The target was Lipoyl-binding domain-containing protein from unclassified Candidatus Bipolaricaulota.

Target sequence (possibly a single domain of the protein): MKERKDILLPDLGEVEEVTVVGWLKRVGDLVAEGDDLVEVETEKTTFVVPAPASGRIERIAVEKGDKVRIGGLLGEIAID

Starting nanobody (VHH), numbered sequentially along the chain: QVQLQESGGGLVQAGGSLRLSCAASGTIVSILYIGWYRQAPGKERELVAGITRGGRTNYADSVKSRFTISRDNAKNTVYLQMNSLKPEDTAVYYCAALDYALARFGYWGQGTQVTVSS

Computed backbone of the complex, before any changes:
Amino acid sequence: MKERKDILLPDLGEVEEVTVVGWLKRVGDLVAEGDDLVEVETEKTTFVVPAPASGRIERIAVEKGDKVRIGGLLGEIAID
Amino acid sequence: QVQLQESGGGLVQAGGSLRLSCAASGTIVSILYIGWYRQAPGKERELVAGITRGGRTNYADSVKSRFTISRDNAKNTVYLQMNSLKPEDTAVYYCAALDYALARFGYWGQGTQVTVSS
């Protein structure tokens, strides 16, 4: 049975919500821990969310233009 | 467990430069993102610059082209090169490391004061 790791929006300290700029990976892509996954933006800056674990992108739950609150689900990684 | 120590702050004239250092102790492999924050008196703390383990950087609009973040894994140190400093850059600067288990910045340094005189 495969394990999964949620890709969550981390608390950036100054905002409660971000807008998704775009994904740098696609469903099915292999990623290493720390790889750039998705760019999000606030009124002041952008932030690239890193992969929390190595694995395969199994699900993308948000797309460009979506609003996401801190701790919100961005996607899922399947871990072998 | 990560411990962070900032250094390199001080008093500088407008237009000058400073290089801040953030030395990390402990296992740096678990640190996926390190950011520099600053807080001026009476203002909220703001993210100034950040760097991922893979080297991708981000900057606040107010410091783009003037500040450069970099990472030296051999020394377990992250740097913030601050050029063309302005009085509005005056603040306490903190480095912070993302704790993905908590989905927040869970490791913070003590802060280093940067004061830019006009």

All structures and binding outcomes described here were computed predictions, not measurements.

## Step 1

The first mutations were G54R and Y59M in CDR2 and Y100L in CDR3. Binder Gly54 had no stable contact, the Tyr59 backbone hydrogen-bonded to target Thr45, and Tyr100 lay against target Pro50 and Pro52, hydrogen-bonding to the Pro50 backbone.

The variant was predicted to be strongly affinity-enhancing and replaced the starting design as the reference, the best design so far. Arg54 formed a salt bridge with target Asp35 and contacted Asp36. Met59 kept the backbone bond, Leu100 touched target Glu33 and both prolines, and binder Asp61 gained packing against target Lys44. A cation beside two aspartates plausibly helped, although no mutation was tested alone.

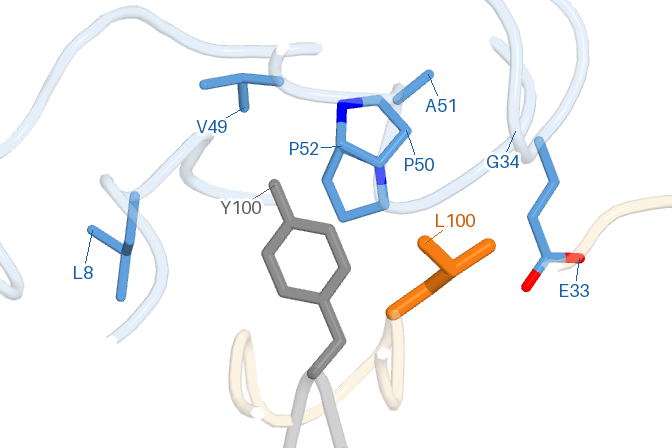
Y100L, with the old side chain in gray, the new one in orange, and target residues including Glu33, Pro50 and Pro52 in blue. Each close-up shows one of several predicted models, with close polar atoms joined by dashes; the text counts only contacts that most of the models share.

## Step 2

Y33R in CDR1 was combined with R54S and L100R. Binder Tyr33 had touched target Phe47, Arg54 the two aspartates, and Leu100 target Glu33, Pro50 and Pro52.

This combination greatly worsened predicted binding and was dropped. No reliable complex was obtained, but losing the salt bridge while placing charges against nonpolar surface was a likely cause.

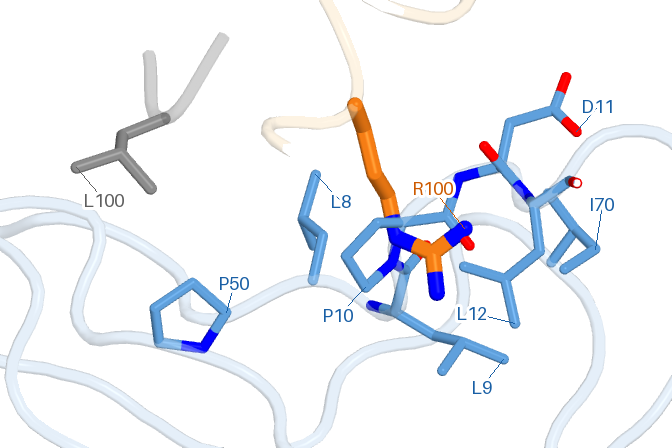
L100R overlaid on the reference pose, with target Pro10, Asp11, Leu12 and Pro50.

## Step 3

S30R and I31R in CDR1 and L102E in CDR3 replaced binder residues that lacked persistent target contacts.

Computed binding went up, and the variant became the reference. The new side chains made no stable contacts either. Elsewhere, binder Tyr33 gained packing against target Val48 and Pro50 and a hydrogen bond to the Val48 backbone, while Leu98 lost target Pro10. The loops may have shifted, but contacts at the mutated sites did not explain the gain.

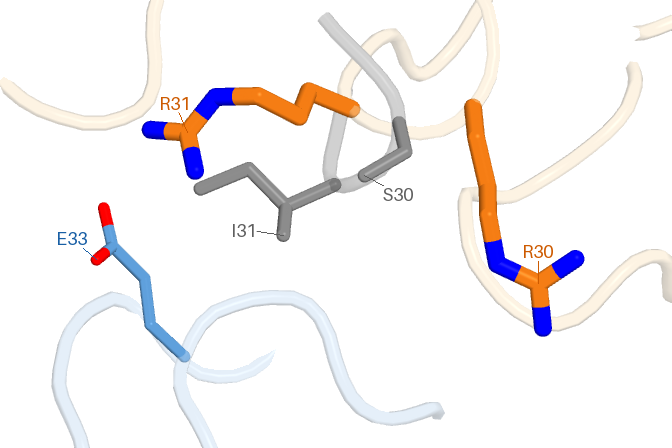
I31R and S30R with target Glu33.

## Step 4

L98H, R104K and F105I all lay in CDR3. Binder Leu98 had contacted target Pro50, Arg104 had grazed target Pro10 and Asp11, and Phe105 had rested on target Phe47.

The variant was expected to bind far less tightly than the reference and was discarded. It could not be placed on the target with confidence. A polar histidine and the loss of a phenyl ring may have weakened hydrophobic packing around target Phe47 and Pro50.

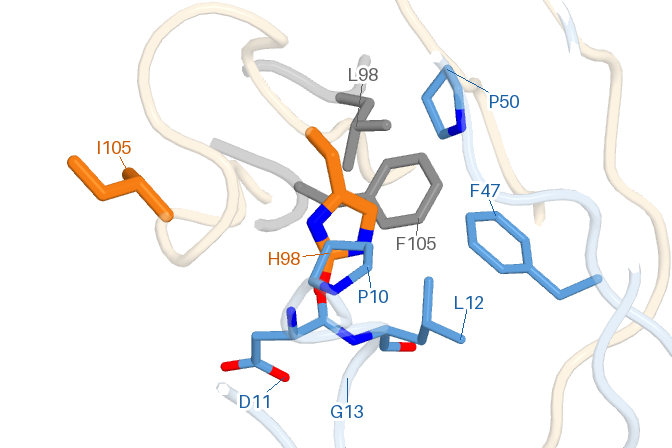
L98H and F105I with target Pro10, Phe47 and Pro50.

## Step 5

Y33D was combined with R53K and R56L in CDR2. Binder Tyr33 had covered target Phe47, Val48 and Pro50. Arg53 had formed a salt bridge and a hydrogen bond with target Glu33 and touched Gly34, while Arg56 had lain across target Leu24, Asp36 and Val48.

In the prediction, these mutations strongly disfavored binding, and the reference stood. The binding mode was unresolved. Aspartate at position 33 probably suited the nonpolar patch poorly, since burying a carboxylate is costly.

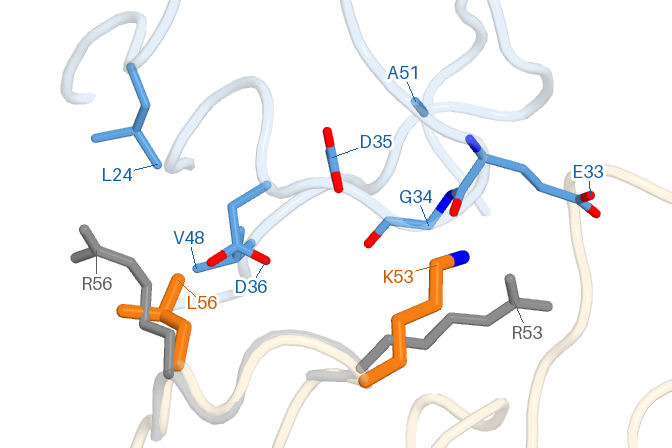
R56L and R53K superimposed on the reference pose, with target Leu24, Glu33, Asp36 and Val48.

## Step 6

Y33W, R56T and L100V altered binder Tyr33 and Arg56, which both touched target Val48, and Leu100, which touched target Glu33 and Pro50.

The mutations were expected to lower affinity sharply and were not kept. Trp33 retained only target Phe47, and Thr56 hydrogen-bonded to target Asp36 but lacked the arginine's packing. Val100 kept both partners. New contacts from binder Leu98 to target Pro10 and from Ala101 to target Lys5 apparently could not offset the losses around Val48.

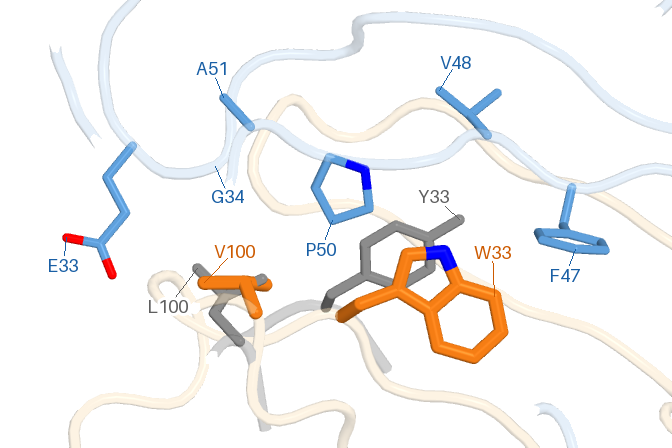
L100V and Y33W with target Glu33, Phe47, Val48 and Pro50.

## Step 7

Y33L, T52N and R56H changed binder residues that all contacted target Val48. Thr52, in CDR2, had also touched and hydrogen-bonded to target Asp36.

The prediction classed this variant as strongly affinity-lowering, leaving the reference unchanged. No dependable pose emerged. Leucine cannot supply the tyrosine's side-chain hydrogen bond, and histidine lacks arginine's reach, so either could have contributed.

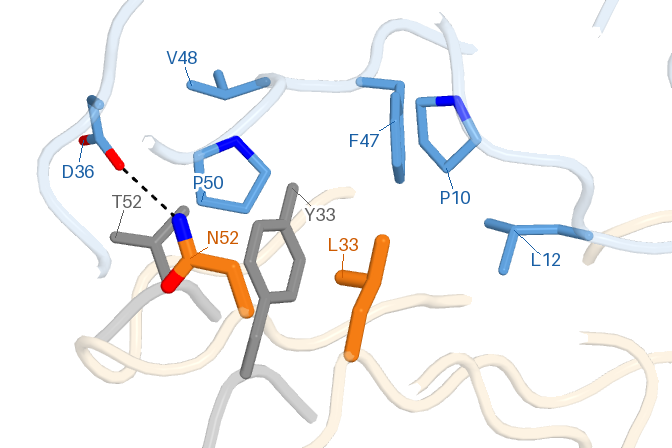
Y33L and T52N with target Asp36, Phe47, Val48 and Pro50.

## Step 8

R54D, R56K and L100W were applied together. Binder Arg54 had paired with target Asp35, Arg56 had spanned target Leu24, Asp36 and Val48, and Leu100 had met target Glu33 and Pro50.

This set worsened modelled binding considerably and was rejected. The geometry was uncertain, but Asp54 would probably be repelled by the target's aspartates, and tryptophan may have been too bulky at position 100.

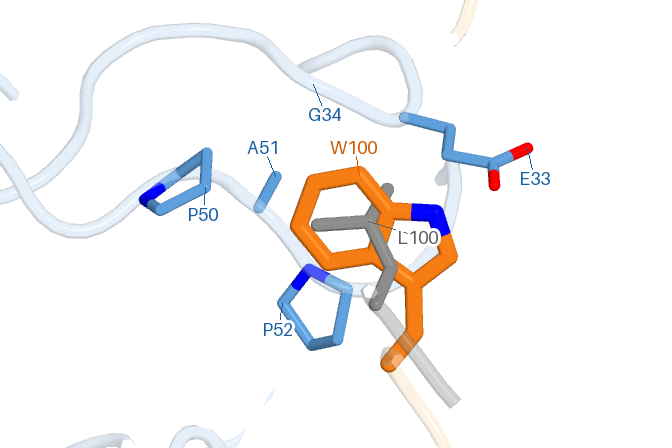
L100W with target Glu33, Pro50 and Pro52.

## Step 9

The mutations were R53I, L98M and R104K. Binder Arg53 had engaged target Glu33 and Gly34, Leu98 had touched target Pro50, and Arg104 had only brushed target Pro10 and Asp11.

Predicted binding rose, and this variant became the reference. Ile53 kept the target Gly34 contact without the polar bonds to Glu33, Met98 now lay against target Pro10 and Phe47, and Lys104 remained marginal. Binder Glu44 lost its contact with the like-charged target Glu14. Flexible methionine may have fitted the nonpolar surface better, although its effect was not isolated. The Arg53 salt bridge appeared dispensable.

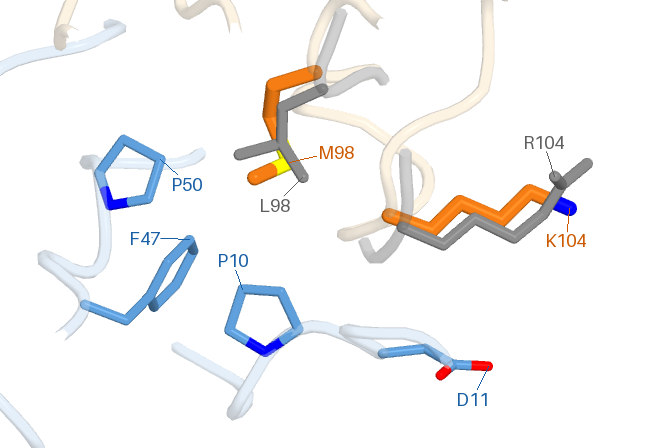
L98M and R104K with target Pro10, Asp11, Phe47 and Pro50.

## Step 10

V29S in CDR1 accompanied the reversion I53R and L100F. Binder Val29 had no lasting contact, Ile53 had touched target Gly34, and Leu100 target Glu33 and Pro50.

The variant was predicted to bind much less tightly than the reference and was set aside. Ser29 made no stable contact, and Arg53 hydrogen-bonded to the target Glu33 backbone. Phe100 reached target Pro10, Phe47, Pro50 and Pro52, but binder Tyr33 lost its hold on target Val48, and Arg56 lost target Leu24. The larger ring may have gained its contacts at the expense of Tyr33.

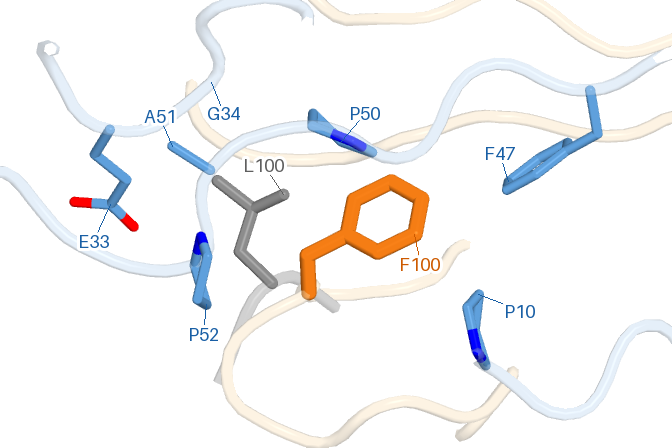
L100F with target Pro10, Phe47, Pro50 and Pro52.

## Step 11

T52A, R54F and R56Y changed CDR2 residues that all contacted target Asp36, including the arginine paired with target Asp35.

Together they were computed to disfavor binding heavily, so the reference was retained. Ala52 scarcely reached the target, and Phe54 lay against target Gly34 and Asp35. Tyr56 hydrogen-bonded to target Glu39 and Thr46 and touched Phe47 and Val48. The hydrogen bond from binder Asn58 moved to the target Thr46 backbone, and Ala60 lost its bond to target Thr45. The new contacts seemingly could not replace polar pairing with the aspartates.

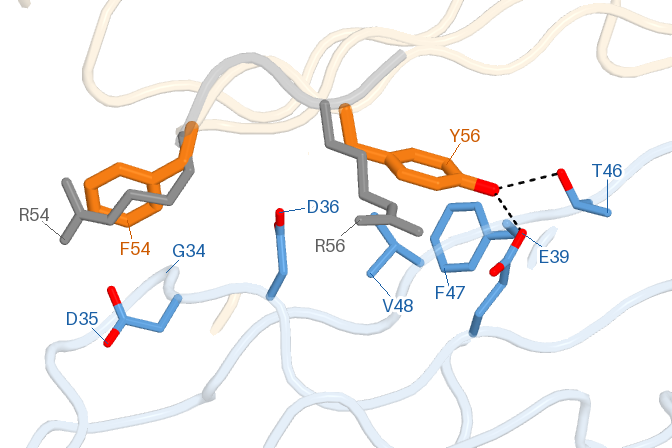
R56Y and R54F with target Asp35, Asp36, Glu39 and Thr46.

## Step 12

Y33H, R54I and M59A were introduced. Binder Tyr33 had hydrogen-bonded to target Val48, Arg54 had paired with target Asp35, and the Met59 backbone had bonded to target Thr45.

The mutations were expected to reduce affinity substantially and were not carried forward. His33 kept target Phe47 and Pro50 but not Val48, Ile54 touched only target Asp36, and binder Arg56 lost target Leu24. Ala59 preserved the backbone bond, making positions 33 and 54 the likelier causes.

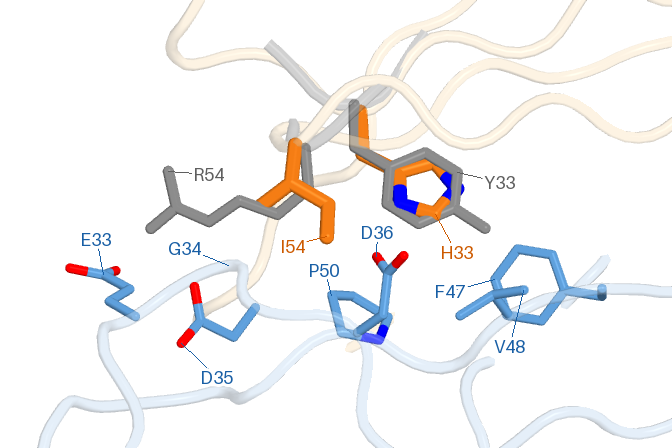
Y33H and R54I with target Asp35, Asp36, Phe47 and Val48.

## Step 13

T52H and N58V in CDR2 were combined with M98V. Binder Thr52 and Asn58 had hydrogen-bonded to target Asp36 and Thr46, respectively, and Met98 had contacted target Pro10 and Phe47.

This variant was modelled as severely affinity-lowering and was dropped. Its placement was unreliable. Histidine may have crowded the threonine site, while valine offered no side-chain hydrogen bond at position 58 and less reach at 98.

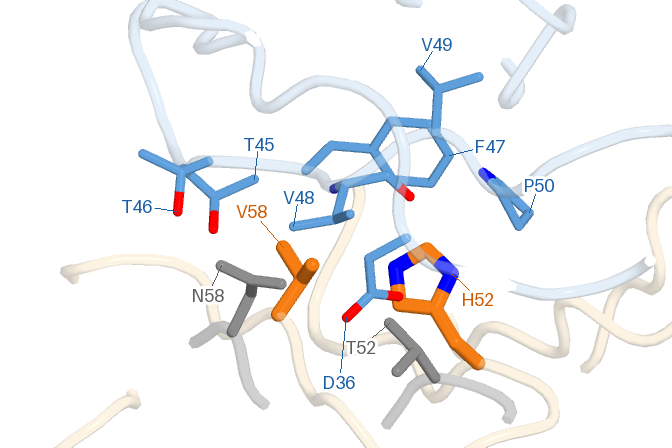
T52H and N58V with target Asp36, Thr46 and Val48.

## Step 14

Y33E, A101E and F105D placed acidic residues in CDR1 and CDR3. Binder Tyr33 and Phe105 had both contacted target Phe47, whereas Ala101 had only skimmed target Lys5.

The combination made predicted binding far worse, and the reference stayed. No well-defined complex resulted. Carboxylates were presumably poor substitutes for aromatic rings beside Phe47, especially on an already acidic target.

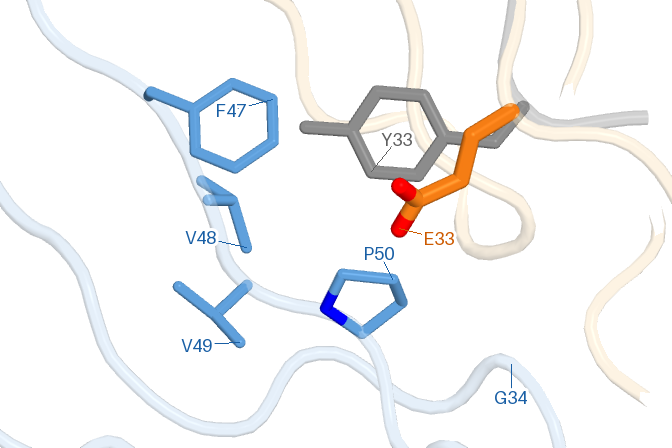
Y33E overlaid on the reference pose, with target Phe47, Val48 and Pro50.

## Step 15

Y33K, L100R and A101D replaced binder Tyr33 and Leu100, which shared target Pro50, and Ala101, which lay at the fringe of the interface near target Lys5.

Computed binding fell far below that of the reference, which was kept. The pose was again uncertain. As in step 2, positive charges at positions 33 and 100 probably mismatched a locally nonpolar surface, despite the target's overall acidity.

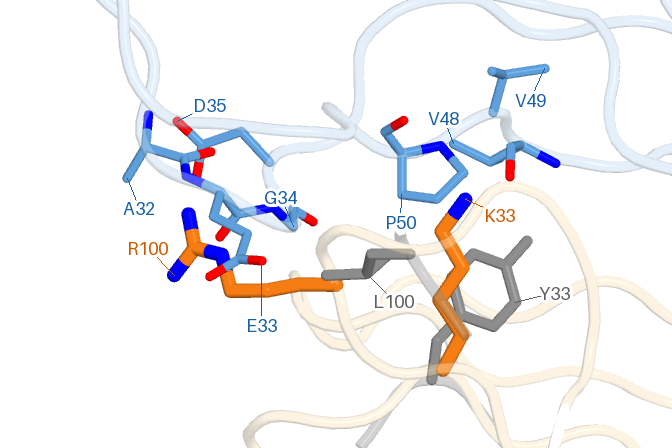
L100R and Y33K laid onto the reference pose, with target Glu33, Val48 and Pro50.

## Step 16

Y33T and R56Y accompanied the reversion M98L. Binder Tyr33 had covered target Phe47, Val48 and Pro50, Arg56 target Leu24, Asp36 and Val48, and Met98 target Pro10 and Phe47.

The variant was expected to bind much more weakly than the reference and was discarded. Thr33 made only glancing contacts, Tyr56 touched target Val48 alone, and Leu98 exchanged target Phe47 for Pro50. Binder Glu44 regained target Glu14, and Asp61 lost its packing against target Lys44. Thinner coverage of Phe47 and Val48 was a likely cause.

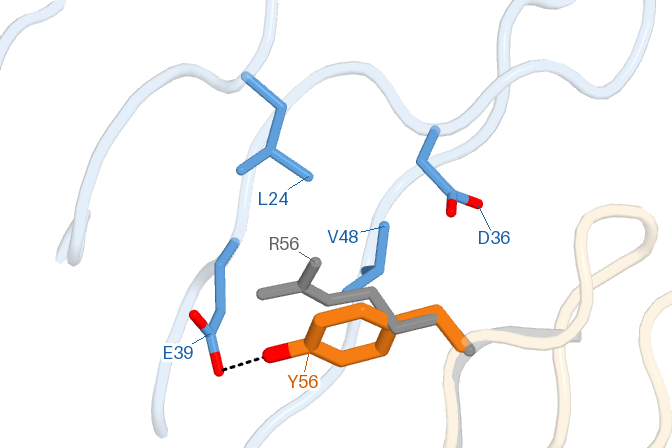
R56Y with target Leu24, Asp36, Glu39 and Val48.

## Step 17

Y33F, R54K and N58S were chemically conservative. Binder Tyr33, Arg54 and Asn58 had made polar bonds to target Val48, Asp35 and Thr46, respectively.

The mutations disfavored predicted binding, plainly though not drastically, and were not adopted. Phe33 kept target Phe47 and Pro50 but lost Val48, and Lys54 touched target Asp36 without a salt bridge. Ser58 hardly reached target Thr46, and binder Arg56 lost target Leu24. Preserving ring, charge and polarity was apparently insufficient without the specific polar bonds.

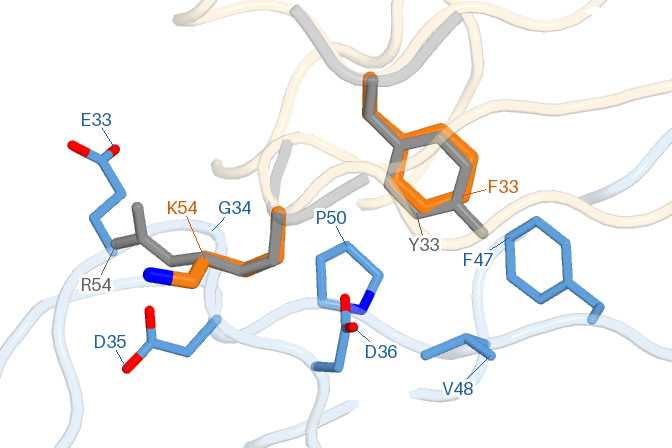
Y33F and R54K with target Asp35, Asp36, Phe47 and Val48.

## Step 18

R54V, M59L and F105Y were made together. Binder Arg54 had paired with target Asp35, Met59 had bonded through its backbone to target Thr45, and Phe105 had leaned on target Phe47.

They were expected to lower affinity greatly, and the reference was unchanged. No trustworthy pose was found. Valine cannot form the salt bridge, and the added hydroxyl at position 105 may have been poorly accommodated.

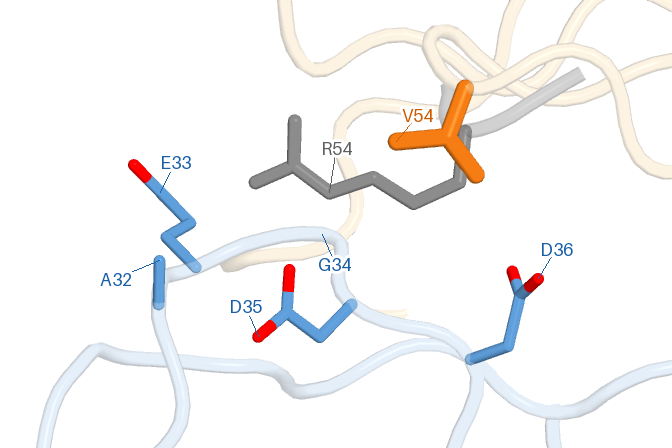
R54V superimposed on the reference pose, with target Glu33, Asp35 and Asp36.

## Step 19

R54L, R56T and F105Y replaced both binder arginines that contacted target Asp36, along with the phenylalanine beside target Phe47.

The variant was predicted to be strongly affinity-lowering and was rejected. Its contacts could not be assigned with confidence, but removing two long cationic side chains from the acidic patch was a plausible cause.

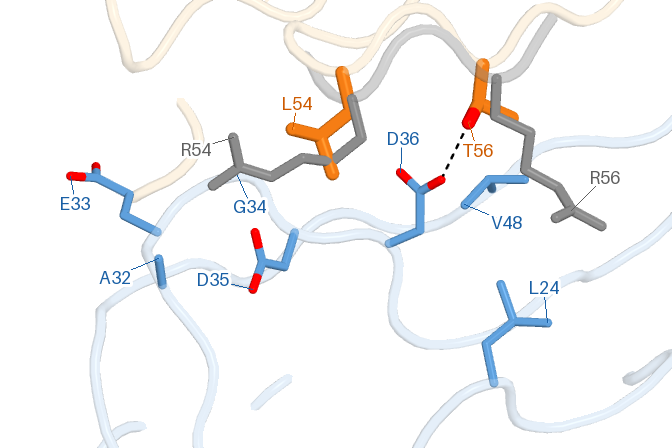
R56T and R54L with target Leu24, Asp35, Asp36 and Val48.

## Final design and target preferences

The best design was the step 9 variant, predicted to bind far better than the starting nanobody. It carried S30R, I31R, R53I, G54R, Y59M, L98M, Y100L, L102E and R104K, accumulated in steps 1, 3 and 9.

Final sequence: QVQLQESGGGLVQAGGSLRLSCAASGTIVRRLYIGWYRQAPGKERELVAGITIRGRTNMADSVKSRFTISRDNAKNTVYLQMNSLKPEDTAVYYCAAMDLAEAKFGYWGQGTQVTVSS

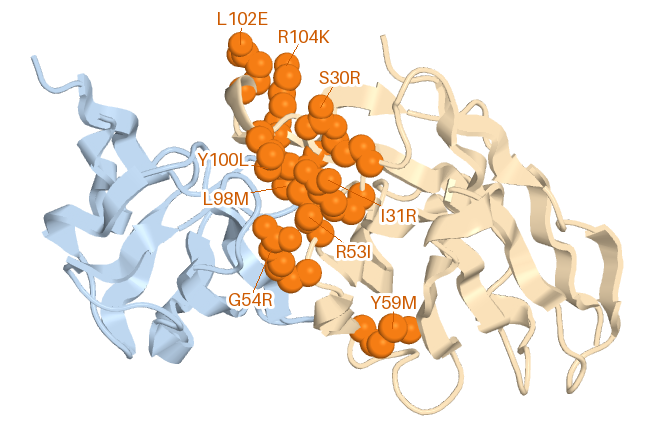
The final complex, with the target in pale blue, the binder in pale orange, and side chains that differ from the start as orange spheres.

Because mutations were always made in groups, preferences at single positions remained inferences. Over the nonpolar surface formed by target Pro10, Phe47, Val48 and Pro50, the predictions favored uncharged side chains of matching size. These were binder Tyr33, which supplied both a ring and a hydrogen bond to the Val48 backbone, flexible Met98, aliphatic Leu100 and aromatic Phe105. At target Asp35 and Asp36, they favored a small hydrogen-bonding threonine at binder position 52 and arginines at 54 and 56, with Arg56 also reaching target Leu24 and Val48.

Binder Asn58 added a hydrogen bond to target Thr46, and the backbone of residues 59 to 61 held target Lys44 and Thr45. Binder Tyr37 and Ala103 bonded to the backbone of target Leu12 and Asp11, respectively. Binder Glu46 formed a salt bridge with target Lys44, although it lay near the like-charged Glu14.

The predictions argued against replacing binder Tyr33, Arg54 or Arg56, even conservatively, against charges facing the nonpolar surface, and against bulky aromatics at position 100. They favored designs that kept the polar bonds to target Val48, Asp35 and Asp36 while filling the hydrophobic surface around them.